The target is PurS, a subunit of phosphoribosylformylglycinamidine synthase from Synechococcales: MPRYQARVLVHLRPSVLDPAGEAARAAASRLGVEGVERLRIGKAVELEVEASDEAEARRNLELLSDRLLANPVIENWTLELTQS

The starting binder is a nanobody: EVQLVESGGGVVQPGGSLRLSCAASGFTSDLLGSYWYRQAAGIERELIASISIDGITEYVDSVKGRFTISRDNSENTMYLQMNSLRAEDTGLYYCARRYVQYIPGPPGRSTGESYWGQGTLVTVSS

A model of the two together, with the target as the first chain:
Amino acid sequence: MPRYQARVLVHLRPSVLDPAGEAARAAASRLGVEGVERLRIGKAVELEVEASDEAEARRNLELLSDRLLANPVIENWTLELTQS
Amino acid sequence: EVQLVESGGGVVQPGGSLRLSCAASGFTSDLLGSYWYRQAAGIERELIASISIDGITEYVDSVKGRFTISRDNSENTMYLQMNSLRAEDTGLYYCARRYVQYIPGPPGRSTGESYWGQGTLVTVSS
């Protein structure tokens, strides 16, 4: 079966506070890095799957992202899919 | 424009029943799942019921056996049947839906986003 490489970025919805991101933004100024106006922290999940075709792989990974990898109350996700 | 509208809330006595509805419009993406949340005063929203695109339902323990989530795809509407209501069920009830959007390009991307309604109030009191 074909093998697919995938990356899922899981990030807080724009309306959700990100205290870790705000702390990192403030720390940037203390390091002398100015002009950081907005900093949001998320998770990157990299994985490989086998599927009969790209459409099946994408649908399965969309389900995995939505049900397991992201918390639907506070997070959104983005999936990129390639064939390795 | 994507919109979710809840209805069906009201005042009911303990032991009574209510049926909440959530009508969706403006969607051009694929539905991944539908959810009901509730929020009592001063408390964070809690997930109470979900239904997947395949029809698999899940419930929080406090509502199992009393609440039933269902969906009518022909009217793009989701329901929550609430039976044997208790005082602790009082709160603002929100529907939410998760949709996937495909963005073409090299590479193509899928995104999962949640949309929320404004909430409908349920009051259970004598």

The site combines a target strand running from Glu75 to Thr82, a charged helical surface bearing Glu54, Arg58, Glu62, Asp66 and Arg67, and the loop residues Arg13, Pro72 and Val73. The binder's CDR3 loop lies along the strand, with Ser110 and Gly112 making backbone hydrogen bonds to target Leu79 and Trp77. Residues are numbered sequentially along each chain, not by an antibody scheme. All structures and outcomes here are computed predictions, not measurements.

## Mutant 1: S110K

Binder Ser110, swapped here for lysine, hydrogen-bonds to target Glu62 and rests against Trp77 and Leu79. The mutant ranks lower than the starting design, which remains the baseline, meaning the best design so far. No reliable complex emerges, but lysine may be too long for this spot between helix and strand.

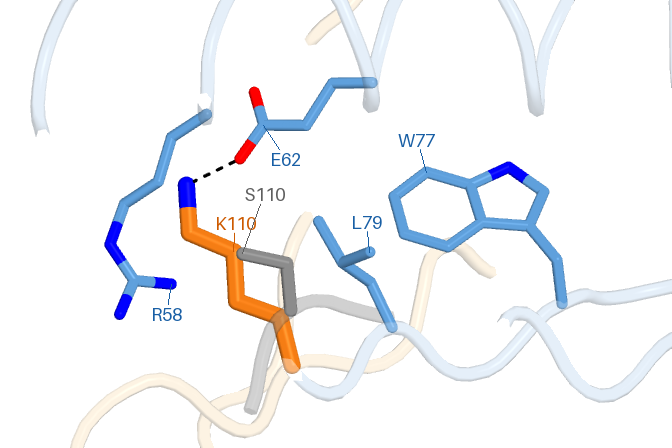
S110K beside target Arg58, Glu62, Trp77 and Leu79, with the old side chain gray, the new one orange and target residues blue. Here and below, any dashes link polar atoms that lie close in one sampled model; some don't hold up in repeat predictions, and the text doesn't count them.

## Mutant 2: R98K+Y102F

Binder Arg98 forms a salt bridge with target Asp66, touches Pro72 and hydrogen-bonds to the Glu75 backbone, while binder Tyr102 lies against target Arg58. Swapping them for lysine and phenylalanine is predicted to be tolerated, and the baseline stays. The Glu75 bond goes, but the salt bridge and both residues' packing survive, probably because charge and ring are conserved.

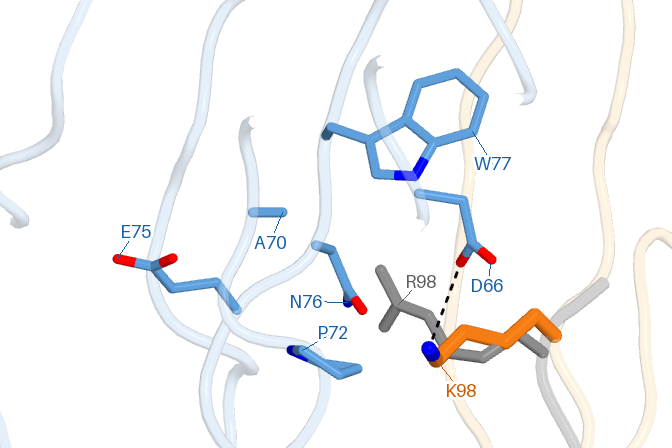
R98K near target Asp66, Pro72 and Glu75.

## Mutant 3: R98K

The lysine swap now comes alone, again replacing the partner of target Asp66. Predicted affinity is essentially unchanged, and the baseline keeps arginine. Binder Lys98 holds the salt bridge and also bonds to the backbone of target Asp66, suggesting that either positive side chain can serve.

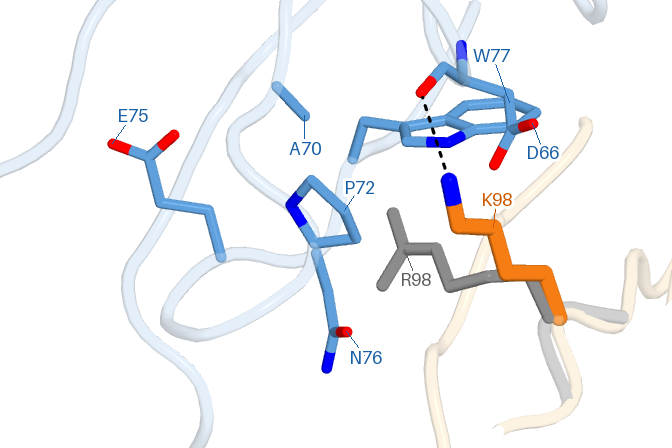
R98K alone, with target Asp66, Pro72 and Glu75.

## Mutant 4: T111I

Binder Thr111, which leans on target Thr78, becomes isoleucine. The swap is expected to enhance affinity and enters the baseline. Ile111 only grazes target Trp77 and Thr78, and binder Tyr37 and Ser114 lose their contacts with target Val73 and Pro72, so the contacts do not explain the gain.

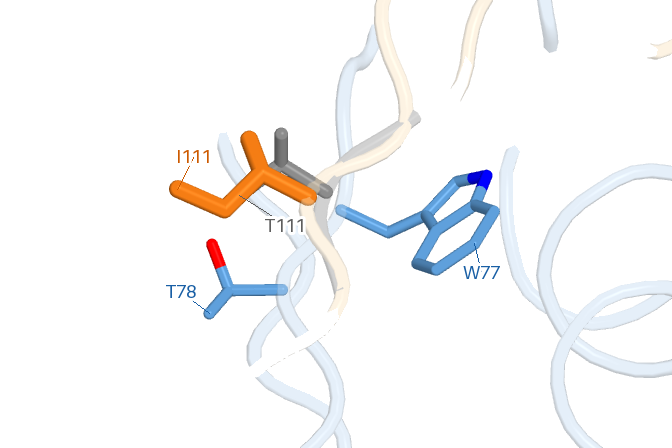
T111I next to target Trp77 and Thr78.

## Mutant 5: I111R+G112T

Arginine replaces the binder's lightly engaged Ile111, and threonine replaces Gly112, the backbone partner of target Trp77. The modelled interaction gets much weaker, and neither swap is kept. With no dependable structure, the cause is uncertain, though either side chain could disturb the pairing along the strand.

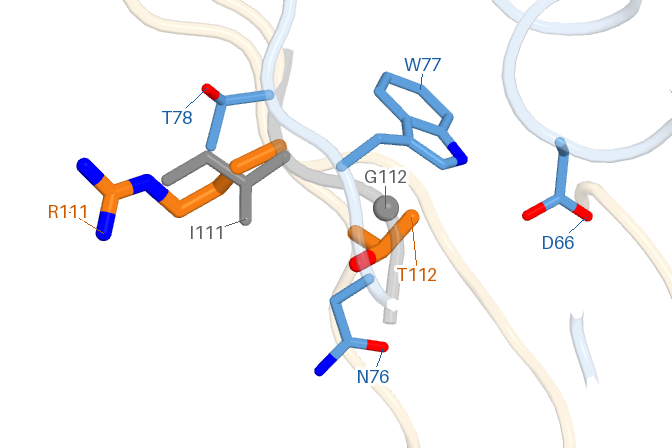
I111R+G112T with target Asp66, Asn76, Trp77 and Thr78.

## Mutant 6: R109W

Binder Arg109 lies across target Thr78 and Glu80. With tryptophan in its place, predicted affinity decreases sharply, so arginine stays. The mutant cannot be placed with confidence; a flexible, positive side chain plausibly suits the acidic neighbourhood better than a bulky ring.

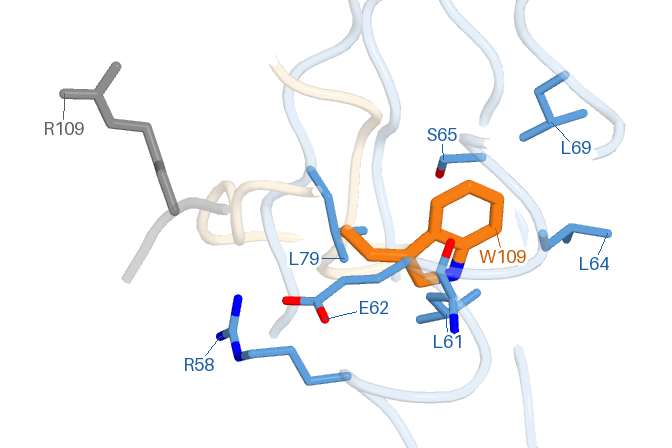
R109W overlaid on the baseline's pose, with target residues including Arg58, Glu62 and Leu79.

## Mutant 7: G112M

Methionine adds a side chain at binder Gly112, which meets target Trp77 through its backbone. The mutant ranks about level with the baseline and is not adopted. Met112 keeps the backbone bond and contacts target Asn76 and Trp77. That gain may be offset as binder Glu113 leaves target Asn76 and binder Arg45 approaches the like charge of target Arg13.

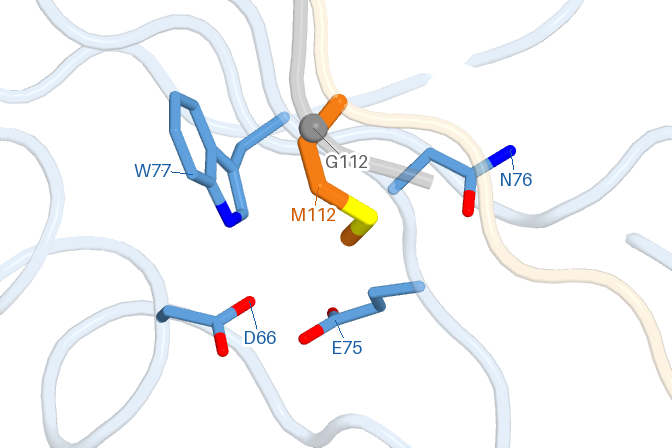
G112M beside target Asp66, Glu75, Asn76 and Trp77.

## Mutant 8: S110P

In the current baseline, binder Ser110 hydrogen-bonds to target Arg58 and Glu62 and pairs with the Leu79 backbone. Proline here is predicted to be severely damaging, and serine remains. The bound arrangement is uncertain, but proline has neither a hydroxyl nor a backbone NH, so it probably cannot sustain this network.

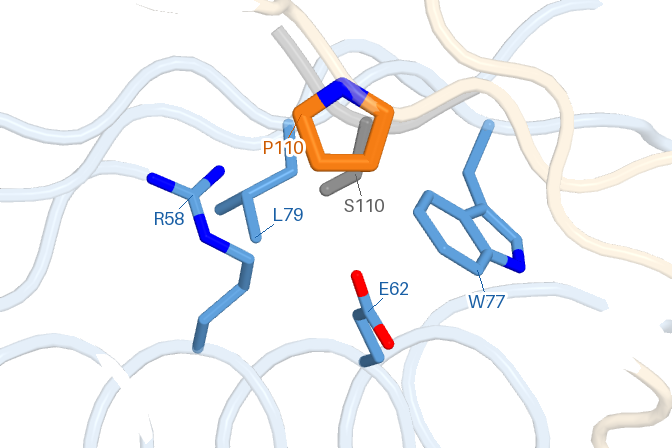
S110P among target Arg58, Glu62, Trp77 and Leu79.

## Mutant 9: V100Y+S110L

Binder Val100, which just brushes target Glu62 and Trp77, becomes tyrosine, while Ser110 trades its helix-facing hydroxyl for a leucine side chain. The pair ranks far lower and is set aside. No trustworthy complex results. Both swaps add bulk near target Glu62, so crowding is plausible, although their effects cannot be separated.

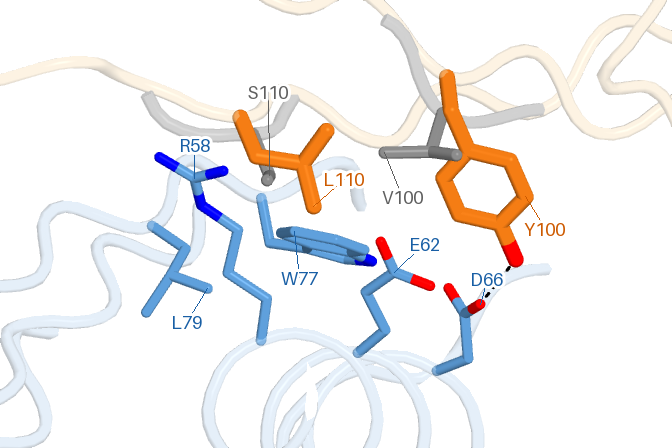
V100Y+S110L with target Arg58, Glu62, Trp77 and Leu79.

## Mutant 10: S110D

Aspartate takes the place of binder Ser110 between target Arg58 and Glu62. The modelled interaction holds about steady, leaving the baseline as it is. Asp110 keeps the backbone bond to target Leu79 and forms a salt bridge with Arg58, but sits close to the negative Glu62. Attraction and repulsion may roughly cancel.

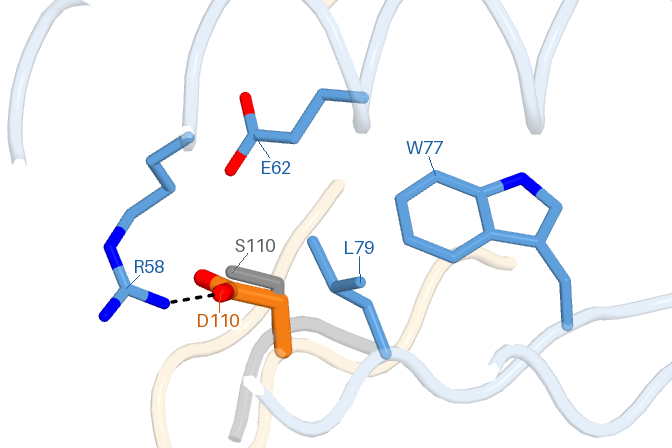
S110D near target Arg58, Glu62 and Leu79.

## Mutant 11: R98K+S114D

Lysine again replaces binder Arg98, opposite target Asp66 and Pro72, and aspartate replaces binder Ser114, whose backbone bonds to target Asn76. Together they are expected to reduce affinity, and both are dropped. Asp114 gains a salt bridge to target Arg13, while Lys98 keeps its bridge but leaves Pro72 and nears that same positive arginine. Since R98K alone is neutral on the earlier baseline, suspicion falls on S114D or the combination.

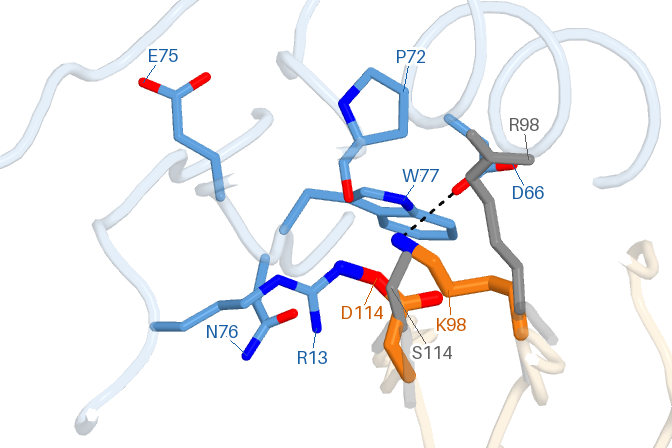
R98K+S114D with target Arg13, Asp66, Pro72 and Asn76.

## Mutant 12: G112I

Binder Gly112, paired with the backbone of target Trp77, now becomes isoleucine. Predicted affinity increases, and the baseline carries Ile112 alongside Ile111. The new residue preserves the pairing and settles against target Asn76 and Trp77, while binder Tyr102 gains a hydrogen bond to target Glu54. Methionine reaches the same strand residues without benefit, so isoleucine's stiffer, beta-branched shape, which favors extended backbones, may be the difference.

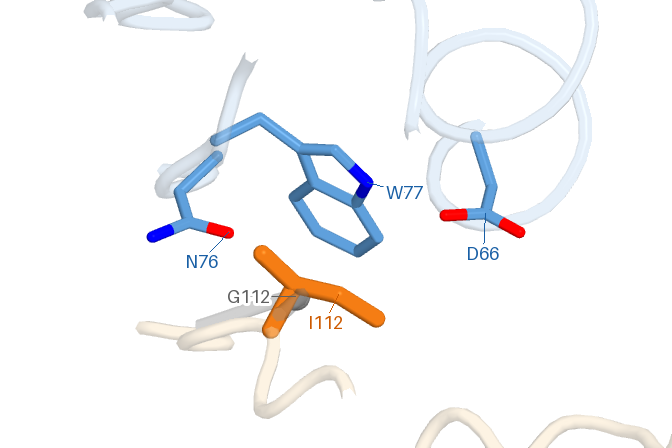
G112I beside target Asp66, Asn76 and Trp77.

## Mutant 13: I112T

Threonine replaces binder Ile112 against target Asn76 and Trp77. This mutant ranks far lower, so isoleucine is retained. There is no reliable structure to inspect, but threonine is also beta-branched, so branching alone seems insufficient. Its hydroxyl may be costly to bury beside the target's tryptophan, which could also bear on mutant 5.

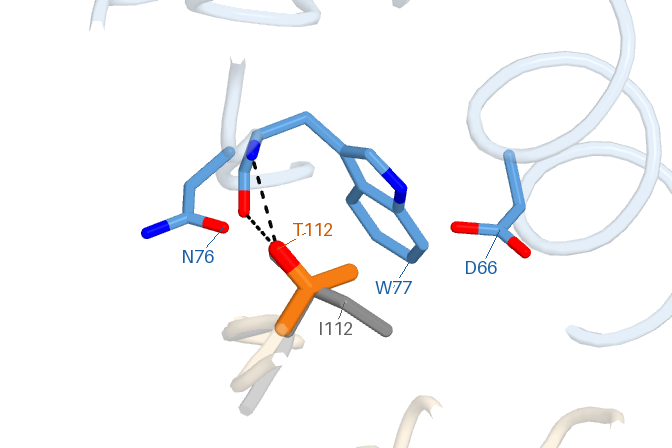
I112T with target Asp66, Asn76 and Trp77.

## Mutant 14: G108P+S114L

Binder Gly108, whose backbone pairs with target Leu81, becomes proline, and binder Ser114, now in faint contact with target Asn76, becomes leucine. The combination is predicted to be highly damaging and goes no further. Its position on the target is unresolved. Proline could disrupt the turn or the pairing, but leucine may contribute too.

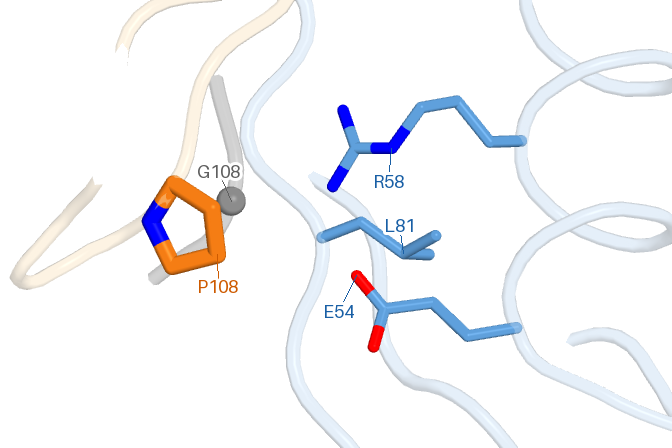
G108P near target Glu54, Arg58 and Leu81.

## Mutant 15: G108S+I112V

Serine replaces binder Gly108 opposite target Leu81, and valine shortens binder Ile112 at target Asn76 and Trp77. The modelled interaction gets stronger, and both swaps join the baseline. Ser108 keeps the backbone pairing and adds hydrogen bonds to target Glu54 and the Leu81 backbone, while Val112 still pairs with and touches target Trp77. Elsewhere, binder Tyr102 gains a bond to target Glu62, though some contacts to target Asp66 disappear. The serine's bonds offer a likely explanation, but neither swap is tested alone.

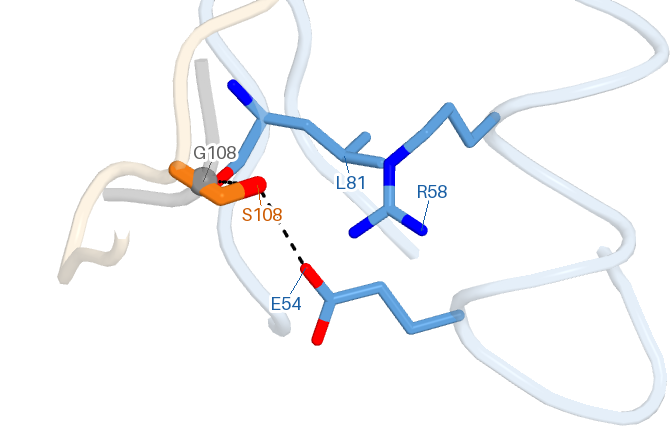
G108S beside target Glu54, Arg58 and Leu81.

## Mutant 16: S108P+E113G

Binder Ser108, bonded to target Glu54 and Leu81, becomes proline, and binder Glu113, resting on target Asn76, becomes glycine. Predicted affinity decreases steeply, and the baseline stands. The model yields no convincing complex. Proline removes hydrogen-bond donors and glycine may loosen the strand, so either could be responsible.

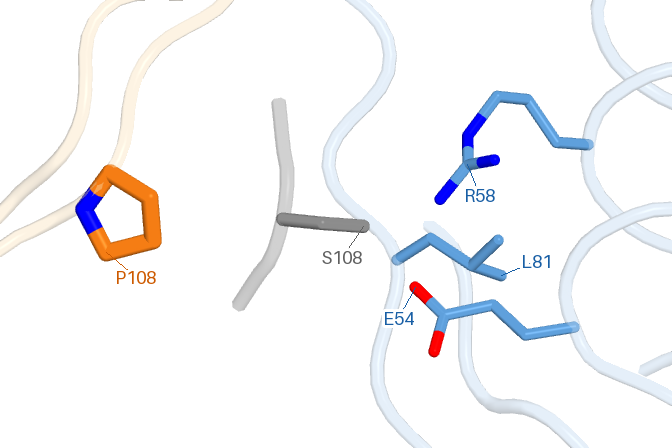
S108P overlaid on the baseline's pose, with target Glu54, Arg58 and Leu81.

## Mutant 17: S110W

Tryptophan replaces binder Ser110, which bonds to target Glu62 and the Leu79 backbone. The swap is expected to reduce affinity greatly and is not kept. Trp110 retains the backbone bond and spreads over target Glu54, Arg58, Leu79 and Leu81. However, the hydrogen bonds from binder positions 102 and 110 to target Glu62 vanish, as does that from binder Ser108 to target Glu54. Added packing apparently cannot repay the lost polar network.

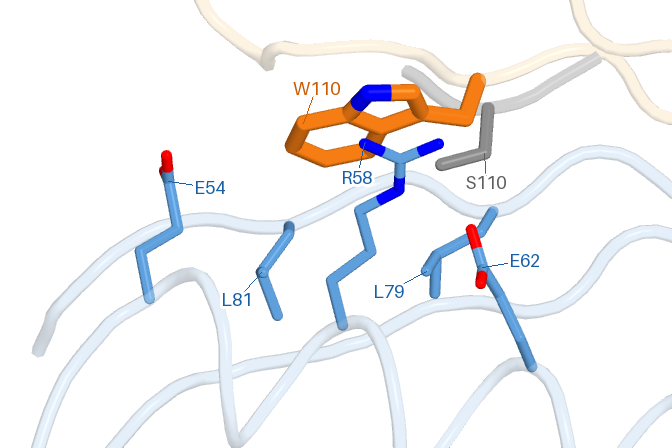
S110W among target Glu54, Arg58, Glu62, Leu79 and Leu81.

## The resulting design

The best design overall carries G108S+T111I+G112V and ranks far higher than the start: EVQLVESGGGVVQPGGSLRLSCAASGFTSDLLGSYWYRQAAGIERELIASISIDGITEYVDSVKGRFTISRDNSENTMYLQMNSLRAEDTGLYYCARRYVQYIPGPPSRSIVESYWGQGTLVTVSS

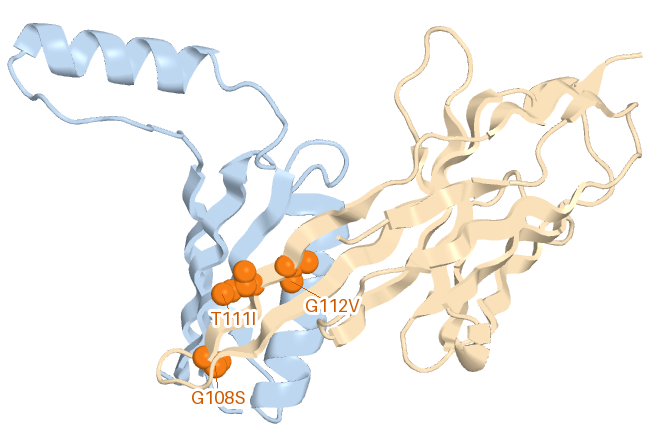
The whole final complex, with the target pale blue, the binder pale orange and side chains that differ from the start as orange spheres.

The predictions favor a CDR3 that runs along the target strand, with binder positions 108, 110 and 112 pairing backbone to backbone with target Leu81, Leu79 and Trp77. Near the charged helix, they favor small polar side chains: serine at 110, with aspartate tolerated, and serine at 108, whose benefit is seen only together with Val112. Positions 111 and 112 do best with branched, nonpolar residues, isoleucine at the former and isoleucine or valine at the latter.

Around this strand, the favored design keeps a positive residue at 98 for target Asp66, an aromatic ring at 102 for target Arg58, and Arg109 beside target Glu80. Binder Glu58 forms a salt bridge with target Arg67, and binder Trp116 covers target Arg13, Pro72 and Val73, although no swap tests either.

The predictions argue against long or bulky residues or proline at 110, threonine at 112 and tryptophan at 109. Proline at 108 and aspartate or leucine at 114 also look unfavorable, with less certainty because each appears only alongside another swap.